# A minibinder for an RNase III domain-containing protein

The target is an RNase III domain-containing protein from leotiomyceta.

Target sequence: MTERSVETILKYHFSNHELLEEALLAAGASVSSKDIQGDAKGNKRLALLGDSVLQEAVLEPWYNSKESTEEGHNRVKSLCGNKRLKEIAQRSGISDFIAKNPCQEGQVPQETAASTVEALVGAVYIDCGEDISKVHQVLEAIDFFKE

Starting binder sequence: MSEEEIEAEAREFFKILADAYEAAEKKAESSSSEEEYYDELHFYLVLMRLYERIMRERRRRRS

Computed backbone of the complex, before any changes:
Amino acid sequence: MTERSVETILKYHFSNHELLEEALLAAGASVSSKDIQGDAKGNKRLALLGDSVLQEAVLEPWYNSKESTEEGHNRVKSLCGNKRLKEIAQRSGISDFIAKNPCQEGQVPQETAASTVEALVGAVYIDCGEDISKVHQVLEAIDFFKE
Amino acid sequence: MSEEEIEAEAREFFKILADAYEAAEKKAESSSSEEEYYDELHFYLVLMRLYERIMRERRRRRS
Repeated sequence: MTERSVETILKYHFSNHELLEEALLAAGASVSSKDIQGDAKGNKRLALLGDSVLQEAVLEPWYNSKESTEEGHNRVKSLCGNKRLKEIAQRSGISDFIAKNPCQEGQVPQETAASTVEALVGAVYIDCGEDISKVHQVLEAIDFFKE
Repeated sequence: MSEEEIEAEAREFFKILADAYEAAEKKAESSSSEEEYYDELHFYLVLMRLYERIMRERRRRRS
């Protein structure tokens, strides 16, 4: 059975692998486990960037549809909310790669799963040289717009 | 894409930006929550980024 990787899930190969590792780091993981390296705040900074990049990517199709600004705002709320992002993380398999305390078995918290999706988007954006078309390719790879 | 078509698209997008700005103003006047206002303002700012990117891409392809 072939082992999956985050790069296979995203269909994107990182030039700076440290960005990928940072994106997969849950907040607090490095404090509670000496086998996990990184900032105690984990992927929070990347997730802030990725949230903005993701909203921009989500709005591009809305612009072409010529719908109202209220509809654009509602599209962002429905597609970029934590509940939706957790669903994406789970069905894509991204949740399995989040670096967290090994003693915390079970489901990843909704906020952590959502932050990881956002952080991966931010990491791709930085790694590819701020090319939004690569973000669109990643979103297609994880079936972001389906359903 | 011709220069005329690019200018028409820019005017259409500017109308969208104006509508988003008015929506944010209305939230500021009627909202009891600063978070609602900041959410609407953030949405407007994301639209500004989208506008700049689309127009830059249109001009780059022309050259």

Nothing here is measured: all structures and effects on binding are computed predictions.

## The binder's two helices

The first variant combines E12D and A20H in the binder's first helix with F43L in its second. The starting design has no reliable placement on the target, so the original residues have no assignable partners. Against that design, the trio is predicted to make a poorer binder, also unplaced. Losing an aromatic ring may matter, but no single mutation can be blamed, and the start remains the working design.

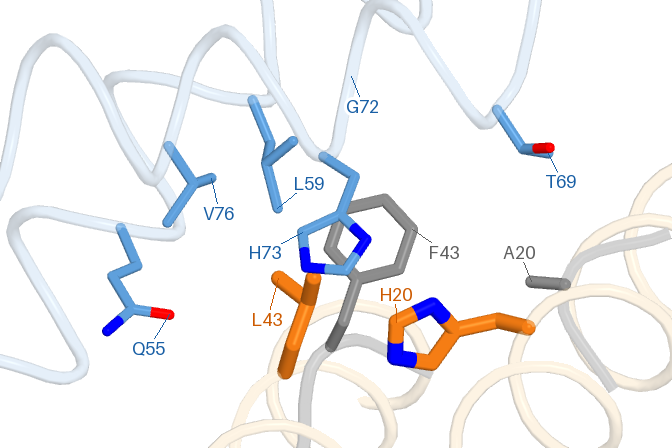
F43L and A20H near target L59, T69, H73 and V76, with old side chains gray, new ones orange and target residues blue. The close-ups each come from a single predicted structure, whose polar contacts are dashed; the text follows the consensus of the predictions, so the two can differ.

E9K reverses a charge early in the first helix. With it present, the binder's hold is expected to loosen. No dependable contacts emerge to explain why.

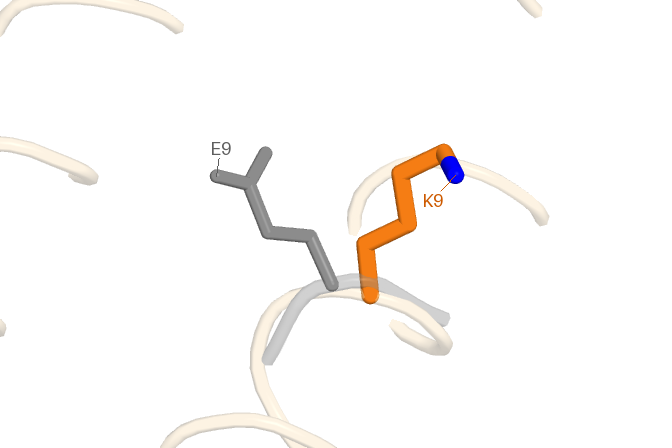
E9K, with the old binder laid onto the new pose and no target residue near enough to draw.

E9R replaces the same glutamate with arginine. The binder is now predicted to bind less readily. Two positive side chains fare alike, which suggests that this position prefers the acid.

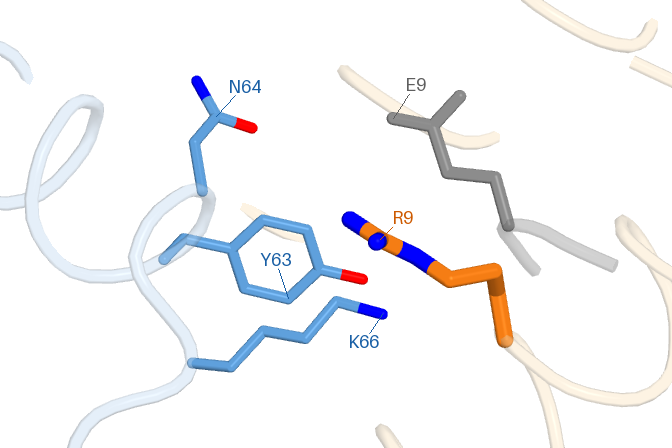
E9R with target Y63, N64 and K66.

L47E puts a carboxylate in place of a leucine midway along the second helix. Modelled binding is weaker than the working design's. If this position becomes buried, the cost of stripping water from a charge could be the reason.

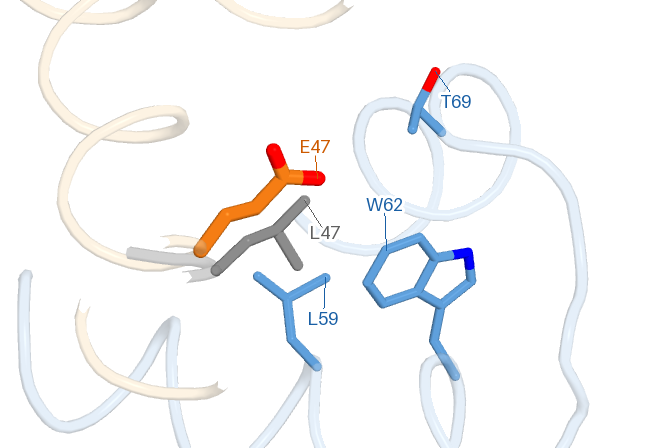
L47E with target L59, W62 and T69.

D39R, R49M and E57M reverse one charge on the second helix and remove two others. With the working design as the baseline, they lower predicted affinity. Their individual effects cannot be separated.

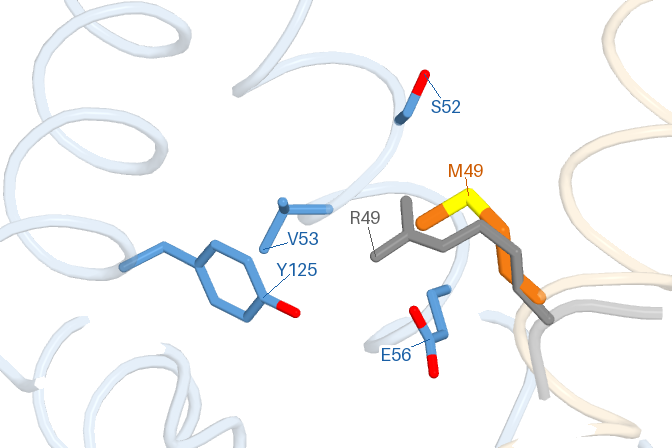
R49M with target S52, V53, E56 and Y125.

I54S trades a branched hydrocarbon late in the second helix for a small polar side chain. It is predicted to leave a poorer binder, perhaps because serine offers much less nonpolar surface.

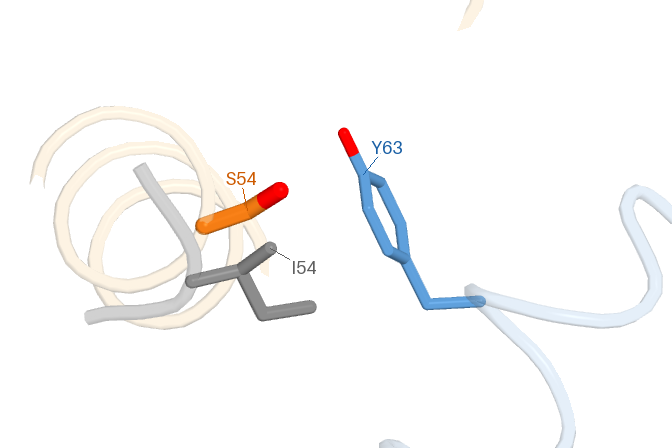
I54S beside target Y63.

H42S, V46A and L47W shrink two side chains of the second helix and enlarge a third. Together they loosen the computed hold. The model cannot place this variant with confidence, so it is unclear whether lost or added bulk is responsible.

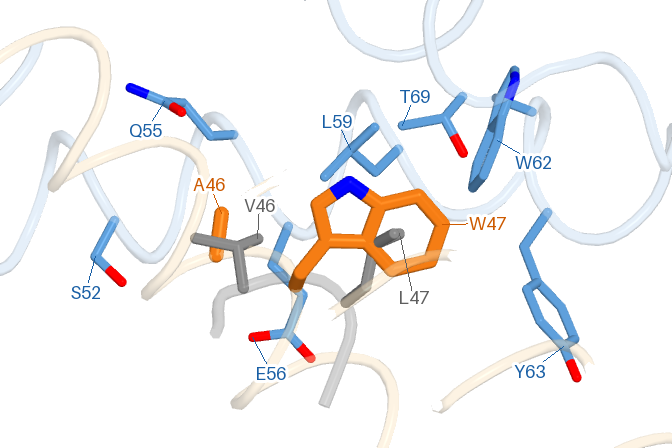
V46A and L47W with target Q55, E56, L59 and W62.

I54N substitutes an amide, closer to isoleucine in size than serine is. The binder is again expected to bind less readily. Both results are consistent with a need for hydrophobic character here.

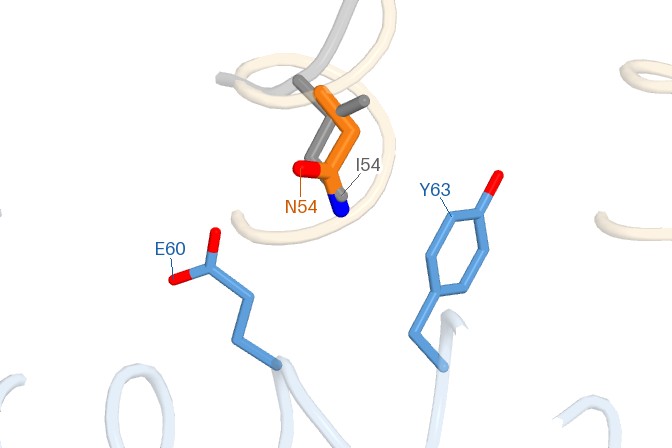
I54N with target E60 and Y63.

## The middle of the first helix and the later turns of the second

E12Q removes a charge from the first helix while keeping the side chain's shape. Predicted binding is about equivalent to the working design's, and the mutation is not kept. The charge itself appears to matter little.

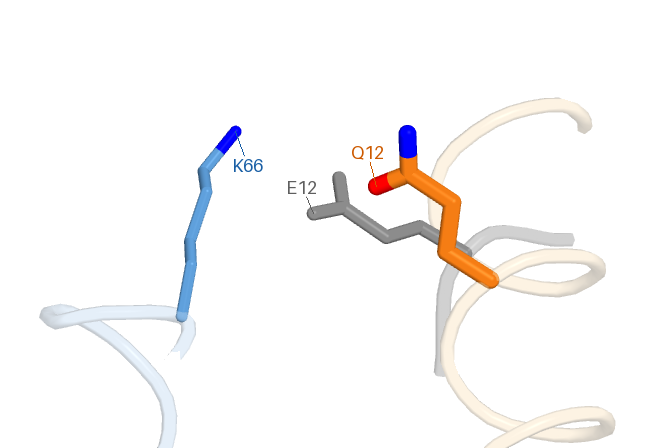
E12Q beside target K66.

E12N, F13Y and I16N put two amides and a phenol on neighboring turns of the first helix. They lower computed affinity. Asparagine is a poor helix former and cannot pack as isoleucine does, but either explanation is conjecture when three mutations arrive together.

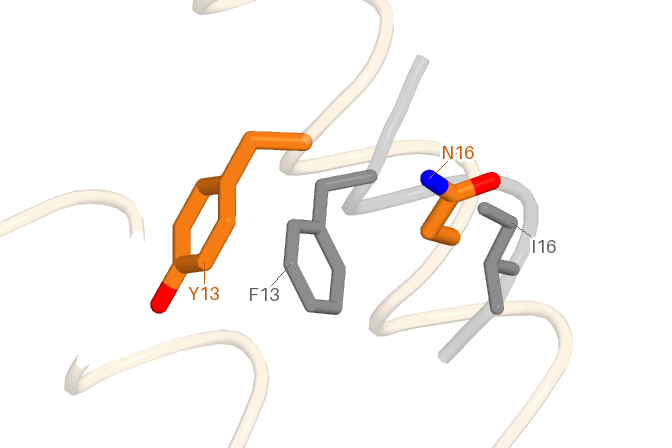
I16N and F13Y, with the old binder laid onto the new pose and no target residue close enough to show.

F13Y appears again, now with A20L in the first helix and R53H in the second. The prediction is a poorer binder. Although both variants containing F13Y fall behind, neither isolates it, and the loss of arginine's charge could equally matter here.

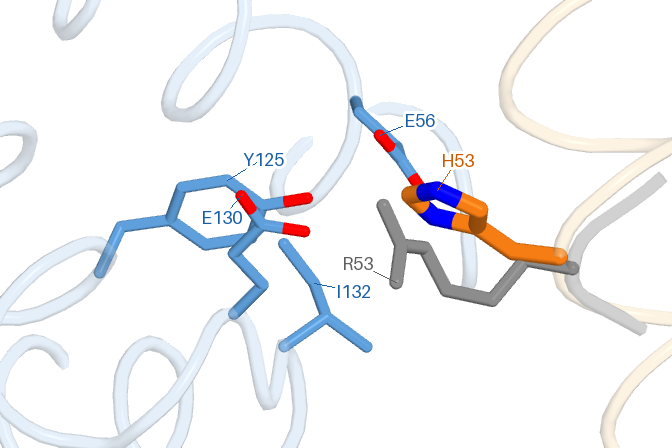
R53H with target E56, Y125, E130 and I132.

L50E turns another leucine of the second helix into an acid. The modelled hold loosens. As at position 47, a nonpolar side chain seems preferable, though this variant offers no trustworthy contacts to confirm it.

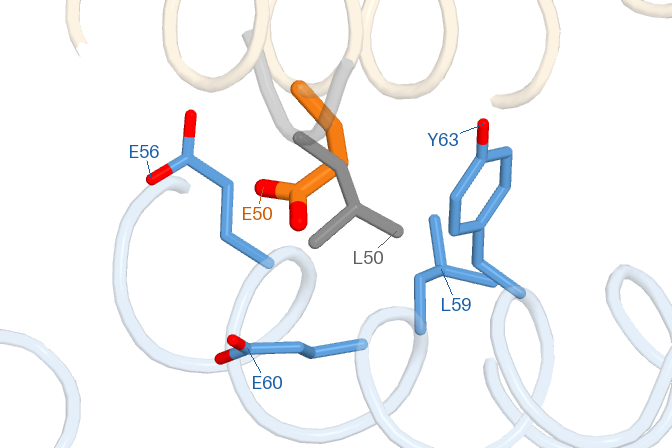
L50E with target E56, L59, E60 and Y63.

D19E lengthens an acidic side chain in the first helix by one methylene. The working design is still the starting sequence, so D19 has no known partner. The binder is now predicted to bind more readily, and this variant becomes the working design. It takes up a defined position, with E19 hydrogen bonding to target T69. The extra reach plausibly lets the carboxylate meet the threonine.

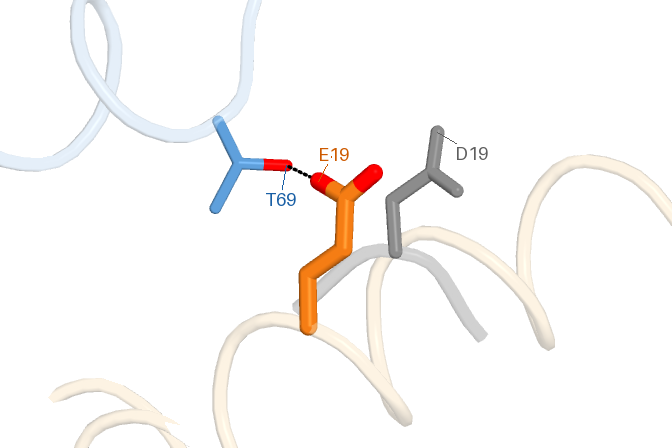
D19E beside target T69.

## Around target Y63 and E56

I54A trims a binder isoleucine that, in the working design, rests against target Y63. Computed binding is weaker, and the binder's placement becomes uncertain again. Alanine is nonpolar and favors helices, so the likely problem is size. Taken with serine and asparagine, it suggests that covering the tyrosine ring takes both bulk and hydrophobicity.

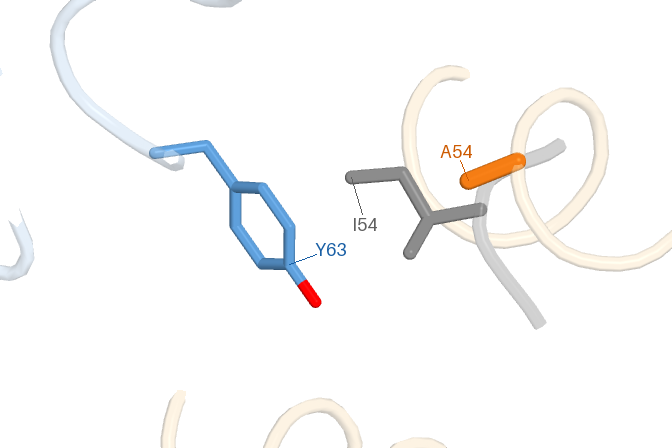
I54A beside target Y63.

R53L removes a binder arginine that lies against target E56 and I132 and forms a salt bridge with E56. Relative to the working design, it lowers predicted affinity. No reliable pose remains. Leucine could supply nonpolar contact but cannot pair with an acid, and the mostly neutral histidine tried earlier would share that limitation.

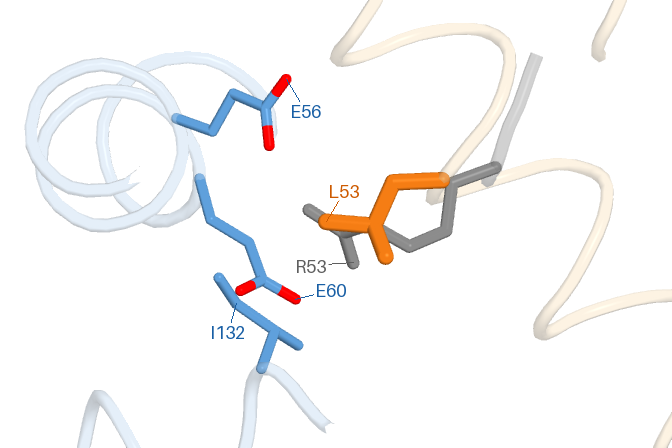
R53L with target E56, E60 and I132.

## Around target H73

E40R reverses the charge of a second-helix residue that touches target H73 and hydrogen bonds to it. The mutation is predicted to make a far better binder and joins the working design. R40 keeps both interactions with H73 and adds a salt bridge to target E70, so a likely repulsion between acids becomes an attraction.

Other contacts shift too. Binder I16 and E19 settle against target T69, and binder D39 gains a hydrogen bond to H73, while binder L50 loses contact with target E60. The large gain may reflect this wider reseating as well as the new ion pair.

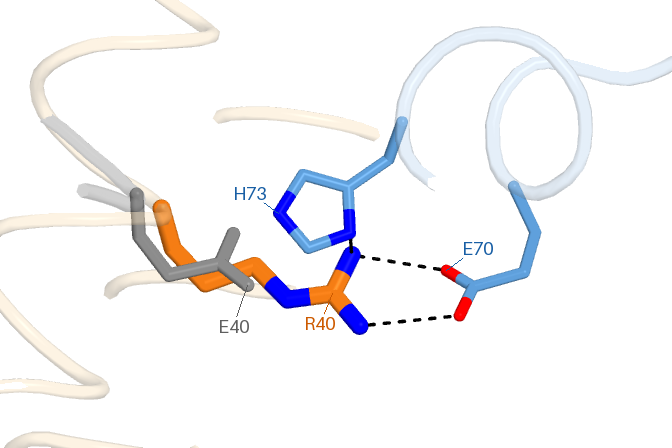
E40R with target E70 and H73.

## The binder's periphery and target S52

M1Q at the binder's amino terminus, F14R in the first helix and R62A at the end of the second all replace residues with no lasting target contact. With all three present, the predicted hold tightens, and they are carried forward. The new residues make no steady contact either, although binder L50 again meets target E60. The effect is presumably indirect, and the contacts do not reveal which mutation produces it.

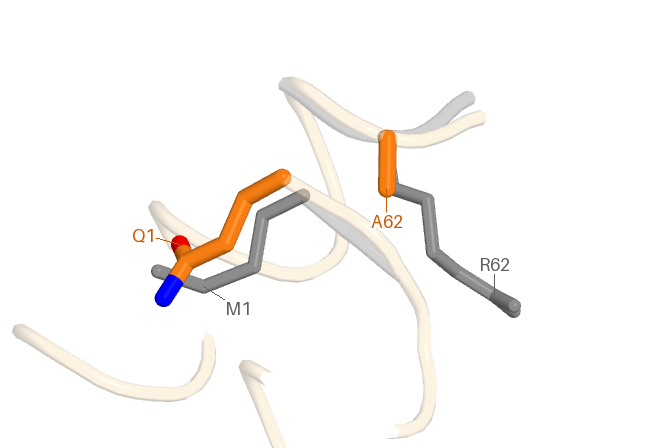
M1Q and R62A, with no target residue near enough to draw.

H42M replaces a second-helix histidine that hydrogen bonds to target S52. The binder is expected to bind about as before, so the working design keeps histidine. M42 leans against S52 without the hydrogen bond, and binder F43 gains contact with target T69. Meanwhile, binder D39 loses its hydrogen bond to target H73, and binder L50 leaves target E56. These gains and losses may roughly cancel.

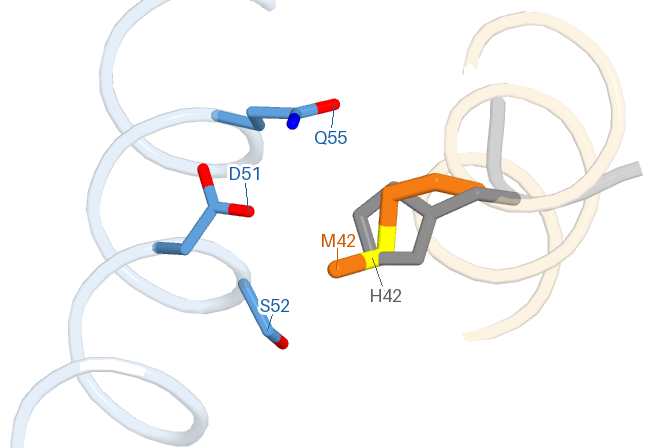
H42M with target D51, S52 and Q55.

## The whole interface

The best design carries M1Q, F14R, D19E, E40R and R62A. It is predicted to bind far better than the start, and its interface is modelled with confidence.

Final binder sequence: QSEEEIEAEAREFRKILAEAYEAAEKKAESSSSEEEYYDRLHFYLVLMRLYERIMRERRRRAS

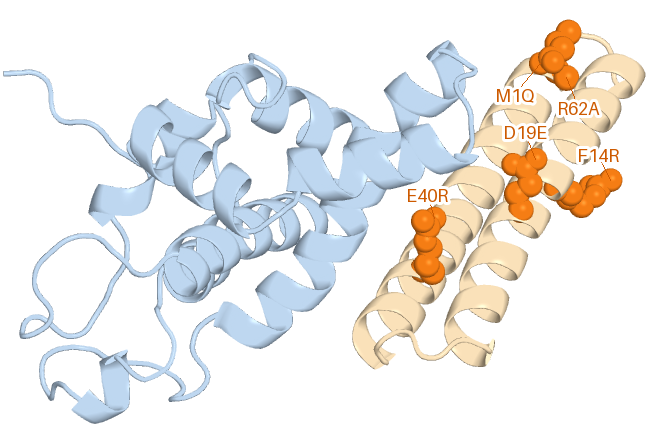
The final complex, with the target pale blue, the binder pale orange and side chains that differ from the start as orange spheres.

The predictions favor a binder with a substantial hydrophobic center. Binder F43 lies against target L59, G72, H73 and V76, while binder V46 and L50 cover target Q55, E56, L59 and E60 between them. Binder I16 and L47 meet target W62, and binder F13 and I54 meet target Y63. Single mutations support the need for large nonpolar side chains at 47, 50 and 54; the other positions change only in combinations.

Around that center, the predictions favor complementary charge and sufficient reach. Binder R40 pairs with target E70, binder R49 and R53 with target E56, and binder D39 with target K77. R53 also hydrogen bonds to target Y125, as binder glutamates 9 and 19 do to target Y63 and T69, respectively. Position 42 accepts histidine or methionine, and position 12 glutamate or glutamine.

On these predictions, the choices to avoid in the binder are a positive charge at 9, the shorter aspartate at 19, glutamate at 40, 47 or 50, loss of the positive charge at 53, and a small or polar side chain at 54.